Minibinder variants against a bacterial four helix bundle protein

Target, a bacterial four helix bundle protein: MAIISFRDLRVWQMAMDLMEDVYRLTRSFPRQEIYGLTSQMRRAAVSIPSNIAEGHTREHRKEFLFHISTAQASLAELQTHLEIALRLNYCSFDKTNPILDRSVSLSKQLYALRNALVRRGTAH

Starting minibinder, 63 residues: MTKEEFKAKFEELRKKYPEKGLDPKIFEQPDRSFKGKGEEEGQENVLEMFEIFFKRMHKEENQ

A model of the two together, with the target as the first chain:
């Protein structure tokens, strides 16, 4: 049986795309936000694929579940940051809406993965 | 690997693929609560992920 790399996981690929989109979006944010909203958004965006990559190799299901839950929390934080950026007029709806759509799709995938892991843990 | 070893390898990647205005705090990892089998492989996965990301962003900046 071949070992599947974390790079082959669709959820990881989606998280990387989201992280890259956030970096591109925040390049245009006001300079006073470098240590504020820009930093917070980039930190949340990085946390999502980091937890997927690290959790993928864990031997125990509880450890993987912890990483997935952390990624879900970071995604929710990022979604809030995107809404804040829109309300502050740091980014346009046209540029941001595709990023928000990607974030929703990713949220659904993380939820499905978490539920599958929980269900397997209650078997036997 | 130790926290210090991970940080050193991470900093090597940042220097190899520099990006202006990047706050190092952005890449601080959350506290890890589990030790054991798979820990080092997980850390290596995260470093590989960052190399892919830094390389892509650095290439875009220079184009």
């Amino acid at each position: 049986m071949a070992i599947i790399s974390f790079r082959d996981l669709r959820v990881w690929q989606m998280a990387m795309d989201l992280m890259e989109d956030v970096y591109r979006l925040t390049r245009s944010f006001p300079r006073q936000e470098i240590y504020g909203l820009t930093s917070q958004m980039r930190r949340a965006a990085v946390s999502i694929p980091s937890n997927i990559a690290e959790g993928h190799t864990r031997e125990h299901r509880k450890e993987f579940l912890f990483h997935i839950s952390t990624a879900q929390a970071s995604l929710a934080e990022l979604q809030t940051h995107l809404e804040i950026a829109l309300r502050l007029n740091y980014c346009s709806f046209d540029k941001t809406n595709p990023i928000l759509d990607r974030s929703v799709s990713l949220s659904k995938q993380l939820y499905a993965l978490r539920n599958a892991l929980v269900r397997r843990g209650t078997a036997h | 690997m130790t926290k210090e070893e991970f940080k050193a390898k991470f900093e090597e990647l940042r220097k190899k693929y520099p990006e202006k205005g990047l706050d190092p705090k952005i890449f601080e990892q959350p506290d890890r609560s589990f030790k054991g089998k798979g820990e080092e492989e997980g850390q290596e996965n995260v470093l590989e992920m960052f190399e892919i990301f830094f390389k892509r962003m650095h290439k875009e900046e220079n184009q």

The site ran along the target's helices, where a hydrophobic strip (Phe6, Trp12, Met16, Met19, Tyr23, Val46) was bordered by arginines and glutamates. The binder's second helix laid Met49, Phe50 and Phe53 on this strip and formed salt bridges through Glu48, Arg56 and Glu60. The long loop before that helix reached target residues around Arg43 and Arg58. All structures and effects on binding described here were computed, not measured.

Step 1. Glu41Lys and Glu48Asp, both in the binder's second helix, were together predicted to be harmful. Glu41 had rested against target Thr57, while Glu48 had touched target Phe6 and formed a salt bridge with target Arg7. A shorter aspartate may reach that arginine poorly, but the variant could not be placed reliably, so its contacts were unknown. The starting design was kept.

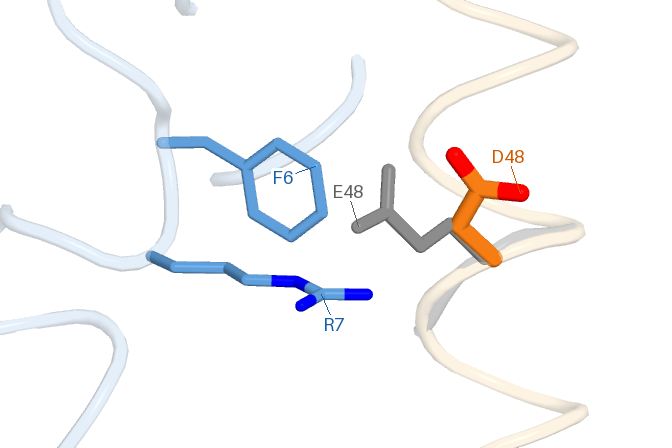
Glu48Asp near target Phe6 and Arg7, with the old side chain gray, the new one orange and target residues blue. Dashes in these pictures mark polar contacts in a single prediction; the text goes by what most predictions agree on, which may be fewer bonds.

Step 2. With Phe53Met and Glu60Arg in the same helix, the modelled interaction got much weaker. Phe53 had sat against target Met19, Glu20 and Tyr23, and Glu60 had paired with target Arg24 and Arg27. No dependable binding arrangement emerged. Losing the ring, putting a positive charge beside arginines, or both could explain this.

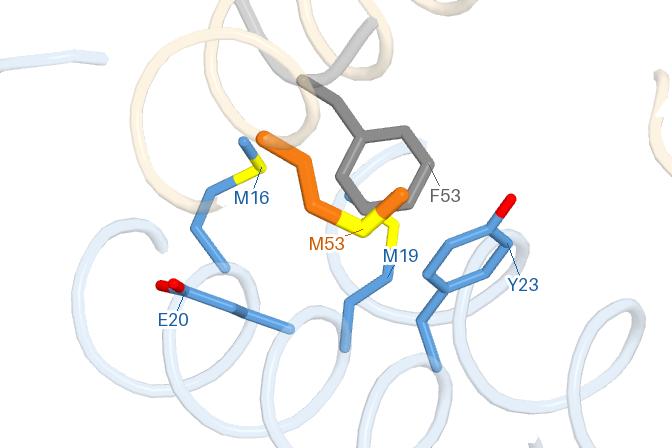
Phe53Met beside target Met16, Met19, Glu20 and Tyr23.

Step 3. The helix swaps Asn45Asp and Glu48Arg scored far below the starting design. Asn45 had touched target Phe6 and hydrogen bonded to the backbone of target Ala53. Aspartate lacks the amide's hydrogen bond donor, and arginine at binder position 48 would face target Arg7 with a like charge. Either was a plausible cause, though the new complex was too uncertain to inspect.

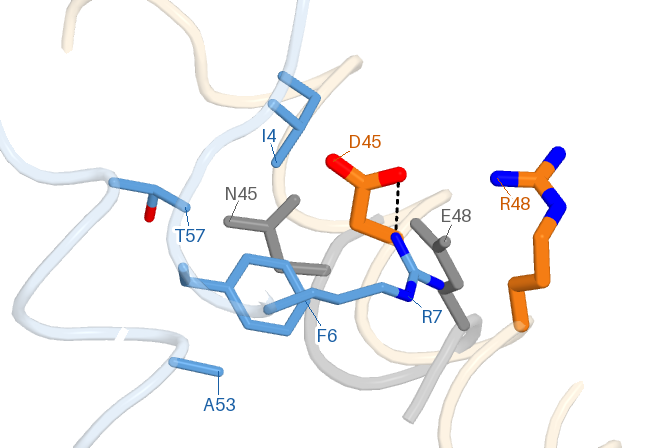
Asn45Asp and Glu48Arg with target Phe6, Arg7, Ala53 and Thr57.

Step 4. Glu39Ala and Glu41Lys, early in the second helix, made the modelled interaction much stronger and gave the best design so far. Position 39 still only grazed target Arg58, and Lys41 lay against target Thr57 as the glutamate had. In the binder's loop, Phe34 lost its contacts, Arg32 met target Phe66, and Asp23 and the Lys35 backbone gained hydrogen bonds to target Ser39 and Arg58, respectively. Less negative charge near target Glu54 and Glu59 may have helped. Neither swap was tested alone, but the result pointed to Glu48Asp as the likelier problem in step 1.

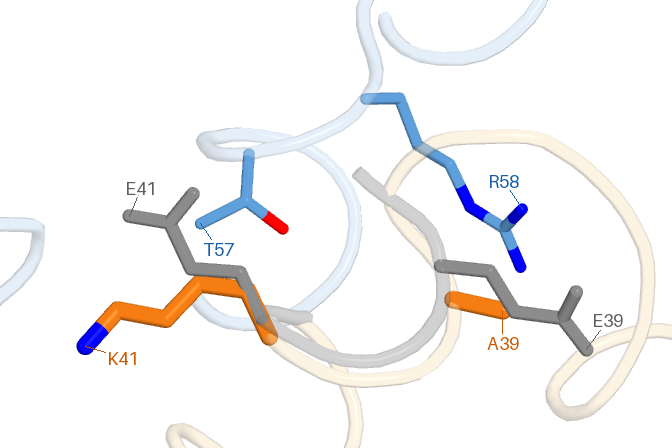
Glu39Ala and Glu41Lys next to target Thr57 and Arg58.

Step 5. The loop swaps Glu19Val and Arg32Ser were predicted to be helpful and were carried forward. Val19 leaned on target Tyr23, as Glu19 had by then, and a nonpolar side chain may suit that ring better. Ser32 kept the backbone hydrogen bond to target Arg58 but gave up target Phe66. Elsewhere, binder Gly21 gained a backbone hydrogen bond to target Arg42, binder Ile52 reached target Met16, and binder Asp23 lost its bond to target Ser39. The swaps' separate contributions were unresolved.

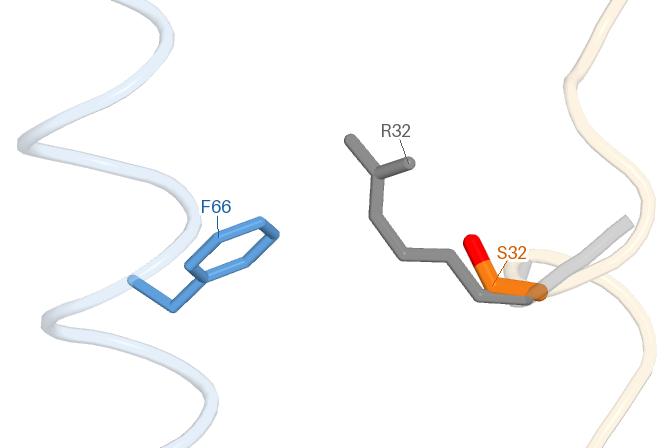
Arg32Ser with target Phe66.

Step 6. Val19Leu in the loop and Asn45Ile in the helix scored about level with the best design so far and were not kept. Leu19 stayed on target Tyr23. Ile45 lost the hydrogen bond to target Ala53 but lay against target Ile3, Phe6 and Thr57. Nonpolar packing perhaps made up for that bond and for contacts lost by binder Ser33, Lys37 and Lys41.

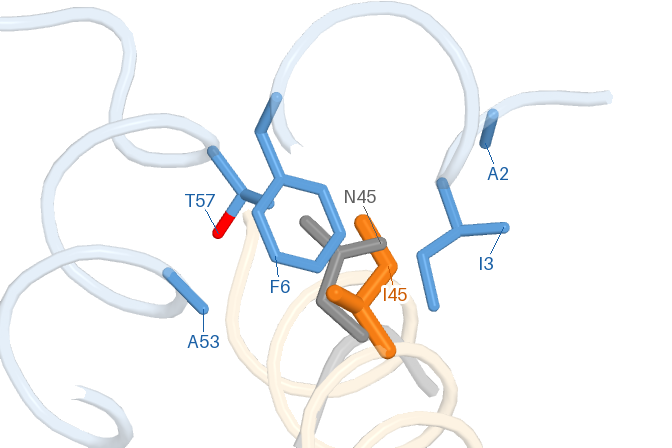
Asn45Ile among target Ile3, Phe6, Ala53 and Thr57.

Step 7. Met57Ile, late in the second helix, was predicted to be harmless, though it was not adopted. Methionine had touched target Glu20 and Tyr23, whereas isoleucine reached only the tyrosine. The contact with the glutamate apparently mattered little.

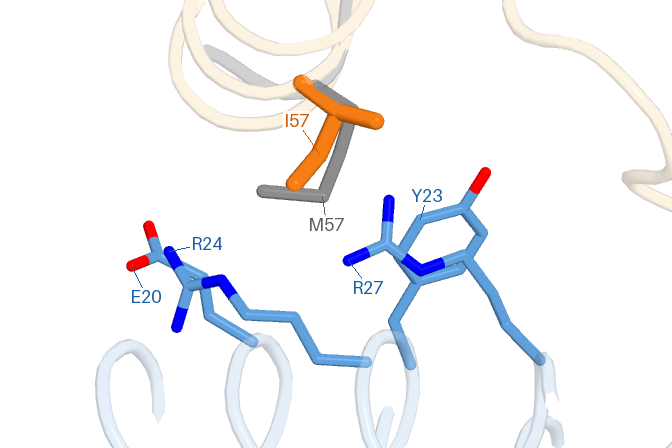
Met57Ile near target Glu20, Tyr23, Arg24 and Arg27.

Step 8. Phe50Tyr left the modelled interaction essentially unchanged, and phenylalanine stayed. Both rings met target Val46 from the middle of the helix, although binder Ile26 lost touch with that valine. The added hydroxyl found no hydrogen bond on the target, which may be why it brought nothing.

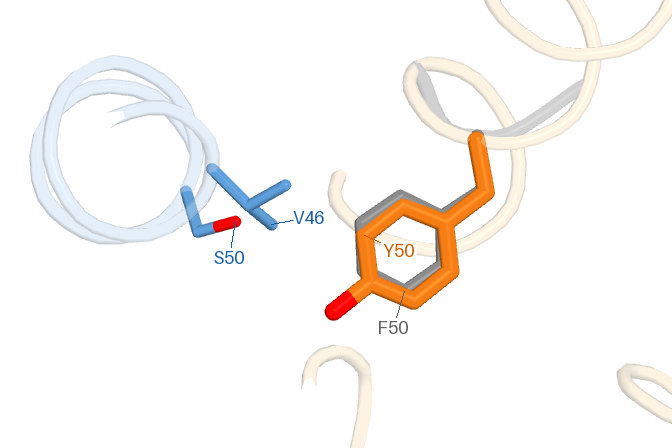
Phe50Tyr beside target Val46 and Ser50.

Step 9. Ile26Asp, in the loop, scored above the best design so far and was carried forward. Isoleucine had lain against target Arg42, Arg43 and Val46. Aspartate stayed against target Arg43, formed a salt bridge with it and hydrogen bonded to target Ser39. Binder Phe27 also replaced binder Leu22 on target Tyr23. An acidic side chain probably suited this positively charged patch better than a hydrocarbon did.

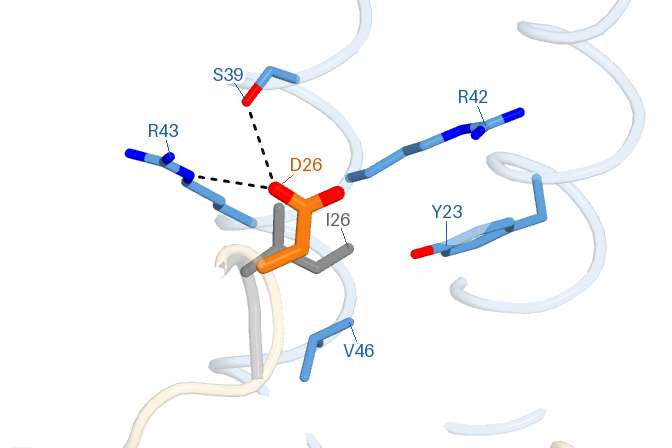
Ile26Asp with target Ser39, Arg42, Arg43 and Val46.

Step 10. The neighbouring loop swap Phe27Tyr was predicted to be neutral and was left out. Phenylalanine had touched target Tyr23 and Val46, while tyrosine kept only the valine. Binder Val19 and Lys20 picked up contacts with target Tyr23, but binder Ser33 and Gln43 each lost a hydrogen bond, so gains and losses may have cancelled.

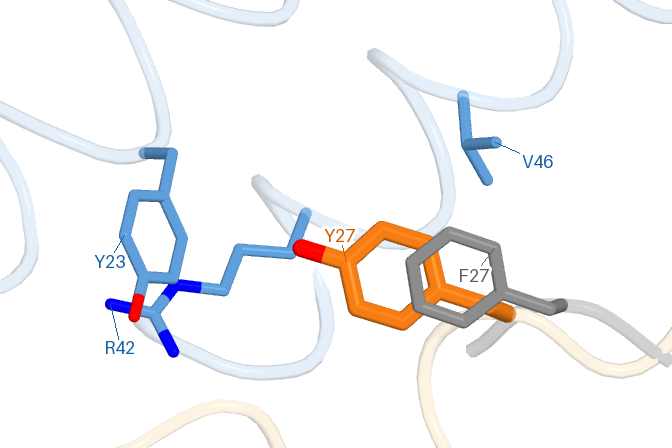
Phe27Tyr near target Tyr23, Arg42 and Val46.

Step 11. Ser33Trp in the loop and Phe53Ile in the helix were predicted to be very harmful. Ser33 had hydrogen bonded to target Glu54 and, through its backbone, to target Arg58, while Phe53 had covered target Met19, Glu20 and Tyr23. The variant had no trustworthy placement. Tryptophan may have crowded the loop, or branched isoleucine may have filled the ring's space poorly.

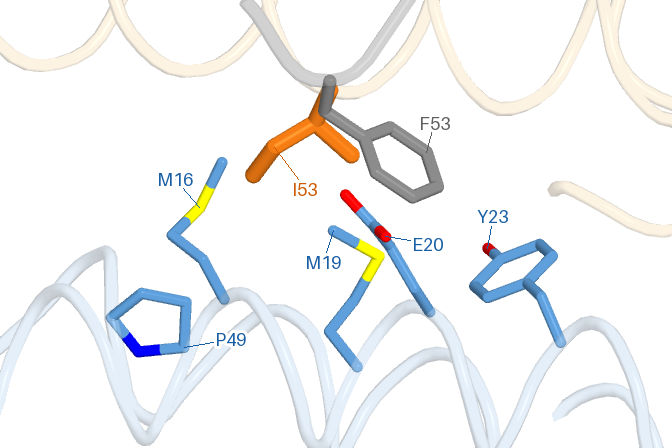
Phe53Ile among target Met16, Met19, Glu20, Tyr23 and Pro49.

Step 12. Phe53Met on its own scored far below the best design so far. Without the ring against target Met19, Glu20 and Tyr23, the binder could not be positioned with any certainty. Methionine is also hydrophobic, so the flat, rigid shape of phenylalanine probably mattered. This swap could have sufficed for the drop in step 2, leaving the effect of Glu60Arg unknown.

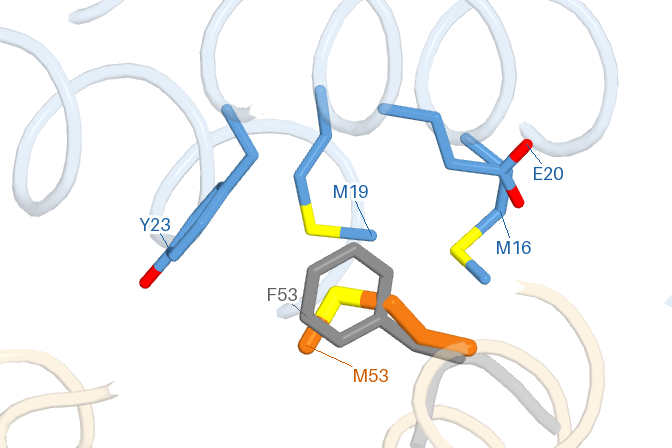
Phe53Met with target Met16, Met19, Glu20 and Tyr23.

Step 13. Asp26Glu in the loop and Arg56Lys in the helix were together predicted to be harmless, and neither was retained. Glu26 lay against target Arg42 and Arg43 without the aspartate's salt bridge or hydrogen bond. Lys56, like the arginine, paired with target Glu20 while close to the like charge of target Arg24. Keeping each charge may have counted for more than exact geometry.

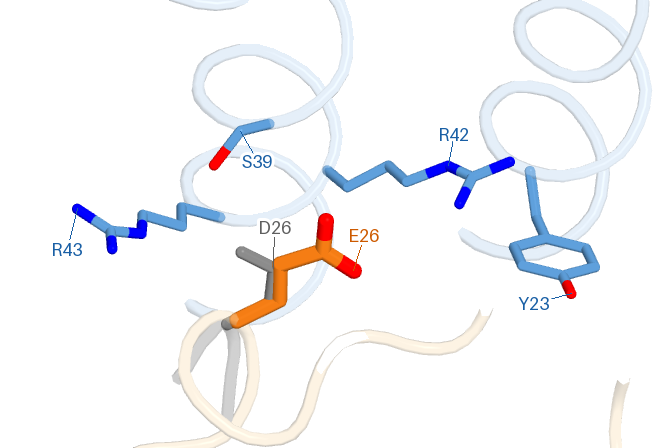
Asp26Glu beside target Ser39, Arg42 and Arg43.

Step 14. After Ser33Tyr in the loop and Gln43His in the helix, the modelled interaction got weaker. Tyr33 kept the backbone bond to target Arg58, traded a hydrogen bond with target Glu54 for one with target Asn51, and pressed against both of those and target His67. His43 bonded to target Glu54, as glutamine had. These contacts did not explain the decline.

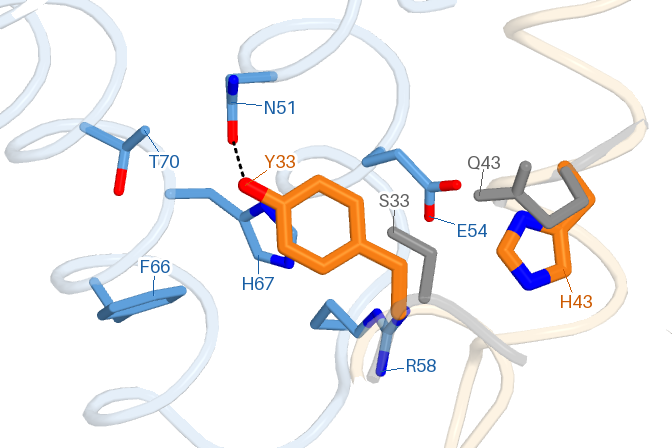
Ser33Tyr and Gln43His with target Asn51, Glu54, Arg58 and His67.

Step 15. Asn45Gln and Phe53Pro, both in the second helix, scored far below the best design so far. Gln45 stayed on target Phe6 but hydrogen bonded to target Thr57 instead of Ala53. Pro53 touched target Met16, Met19 and Glu20 but missed Tyr23. Proline removes the aromatic ring and tends to distort helices, making it the likelier cause, although it was not tested alone.

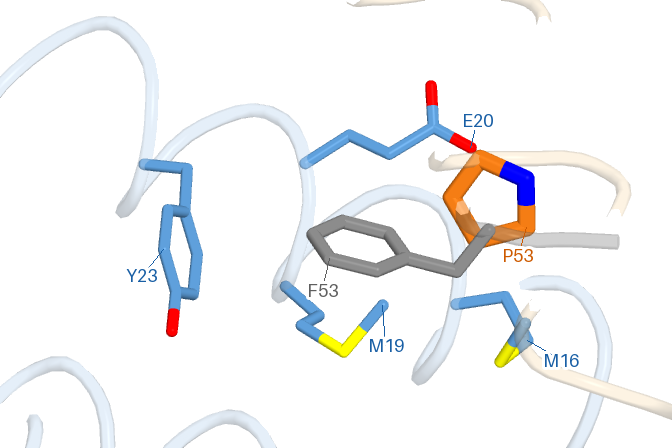
Phe53Pro near target Met16, Met19, Glu20 and Tyr23.

Step 16. Ser32Gln made little difference to predicted binding, and serine stayed. The loop residue lost its backbone hydrogen bond to target Arg58 and now only brushed it. Binder Lys37 gained a backbone bond to the same arginine, possibly compensating.

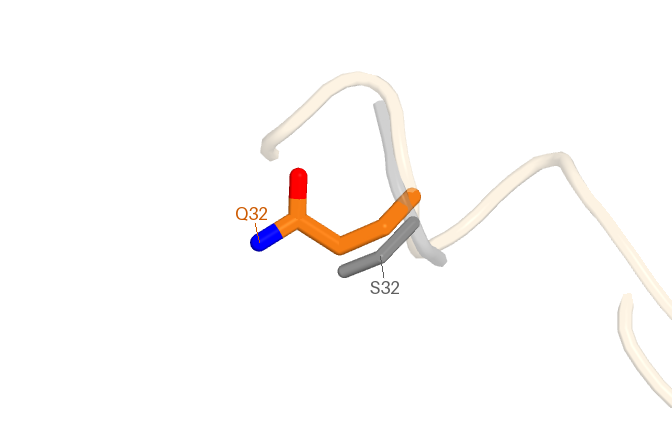
Ser32Gln, with no target residue close enough to be drawn.

The best design overall came from step 9 and scored far above the start, with a confidently predicted interface. It carried Glu19Val, Ile26Asp, Arg32Ser, Glu39Ala and Glu41Lys.

Final minibinder: MTKEEFKAKFEELRKKYPVKGLDPKDFEQPDSSFKGKGAEKGQENVLEMFEIFFKRMHKEENQ

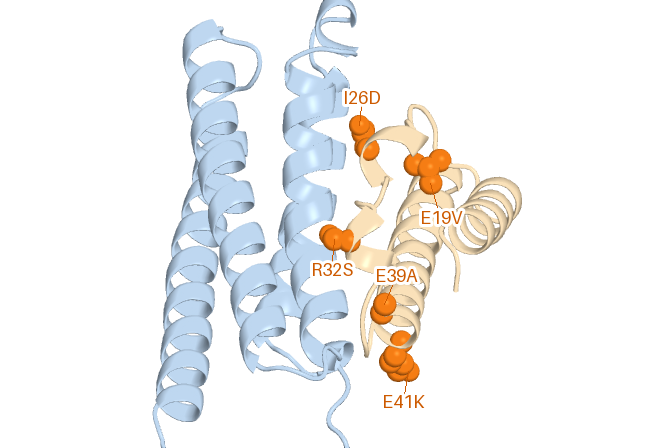
The final complex, with the target pale blue, the binder pale orange and side chains that differ from the start as orange spheres.

The predictions favored a binder helix with Phe53 against target Met19, Glu20 and Tyr23, flanked by hydrophobic side chains at binder positions 49, 50 and 52. Around this core, binder Glu48 paired with target Arg7, a basic residue at binder position 56 with target Glu20, and binder Glu60 with target Arg24 and Arg27, though none was varied alone. In the loop, they favored an acid at position 26 facing target Arg43, and the best model held target Arg58 through backbone hydrogen bonds. Binder Ala39 with Lys41, and Val19 with Ser32, were favored as pairs.

The clearest thing to avoid was replacing binder Phe53. Shortening Glu48 or reversing its charge, and putting a bulky ring at binder position 33, were also disfavored, but were seen only alongside other swaps. Tyrosine at binder position 27 or 50 and isoleucine at 57 were tolerated without predicted gain.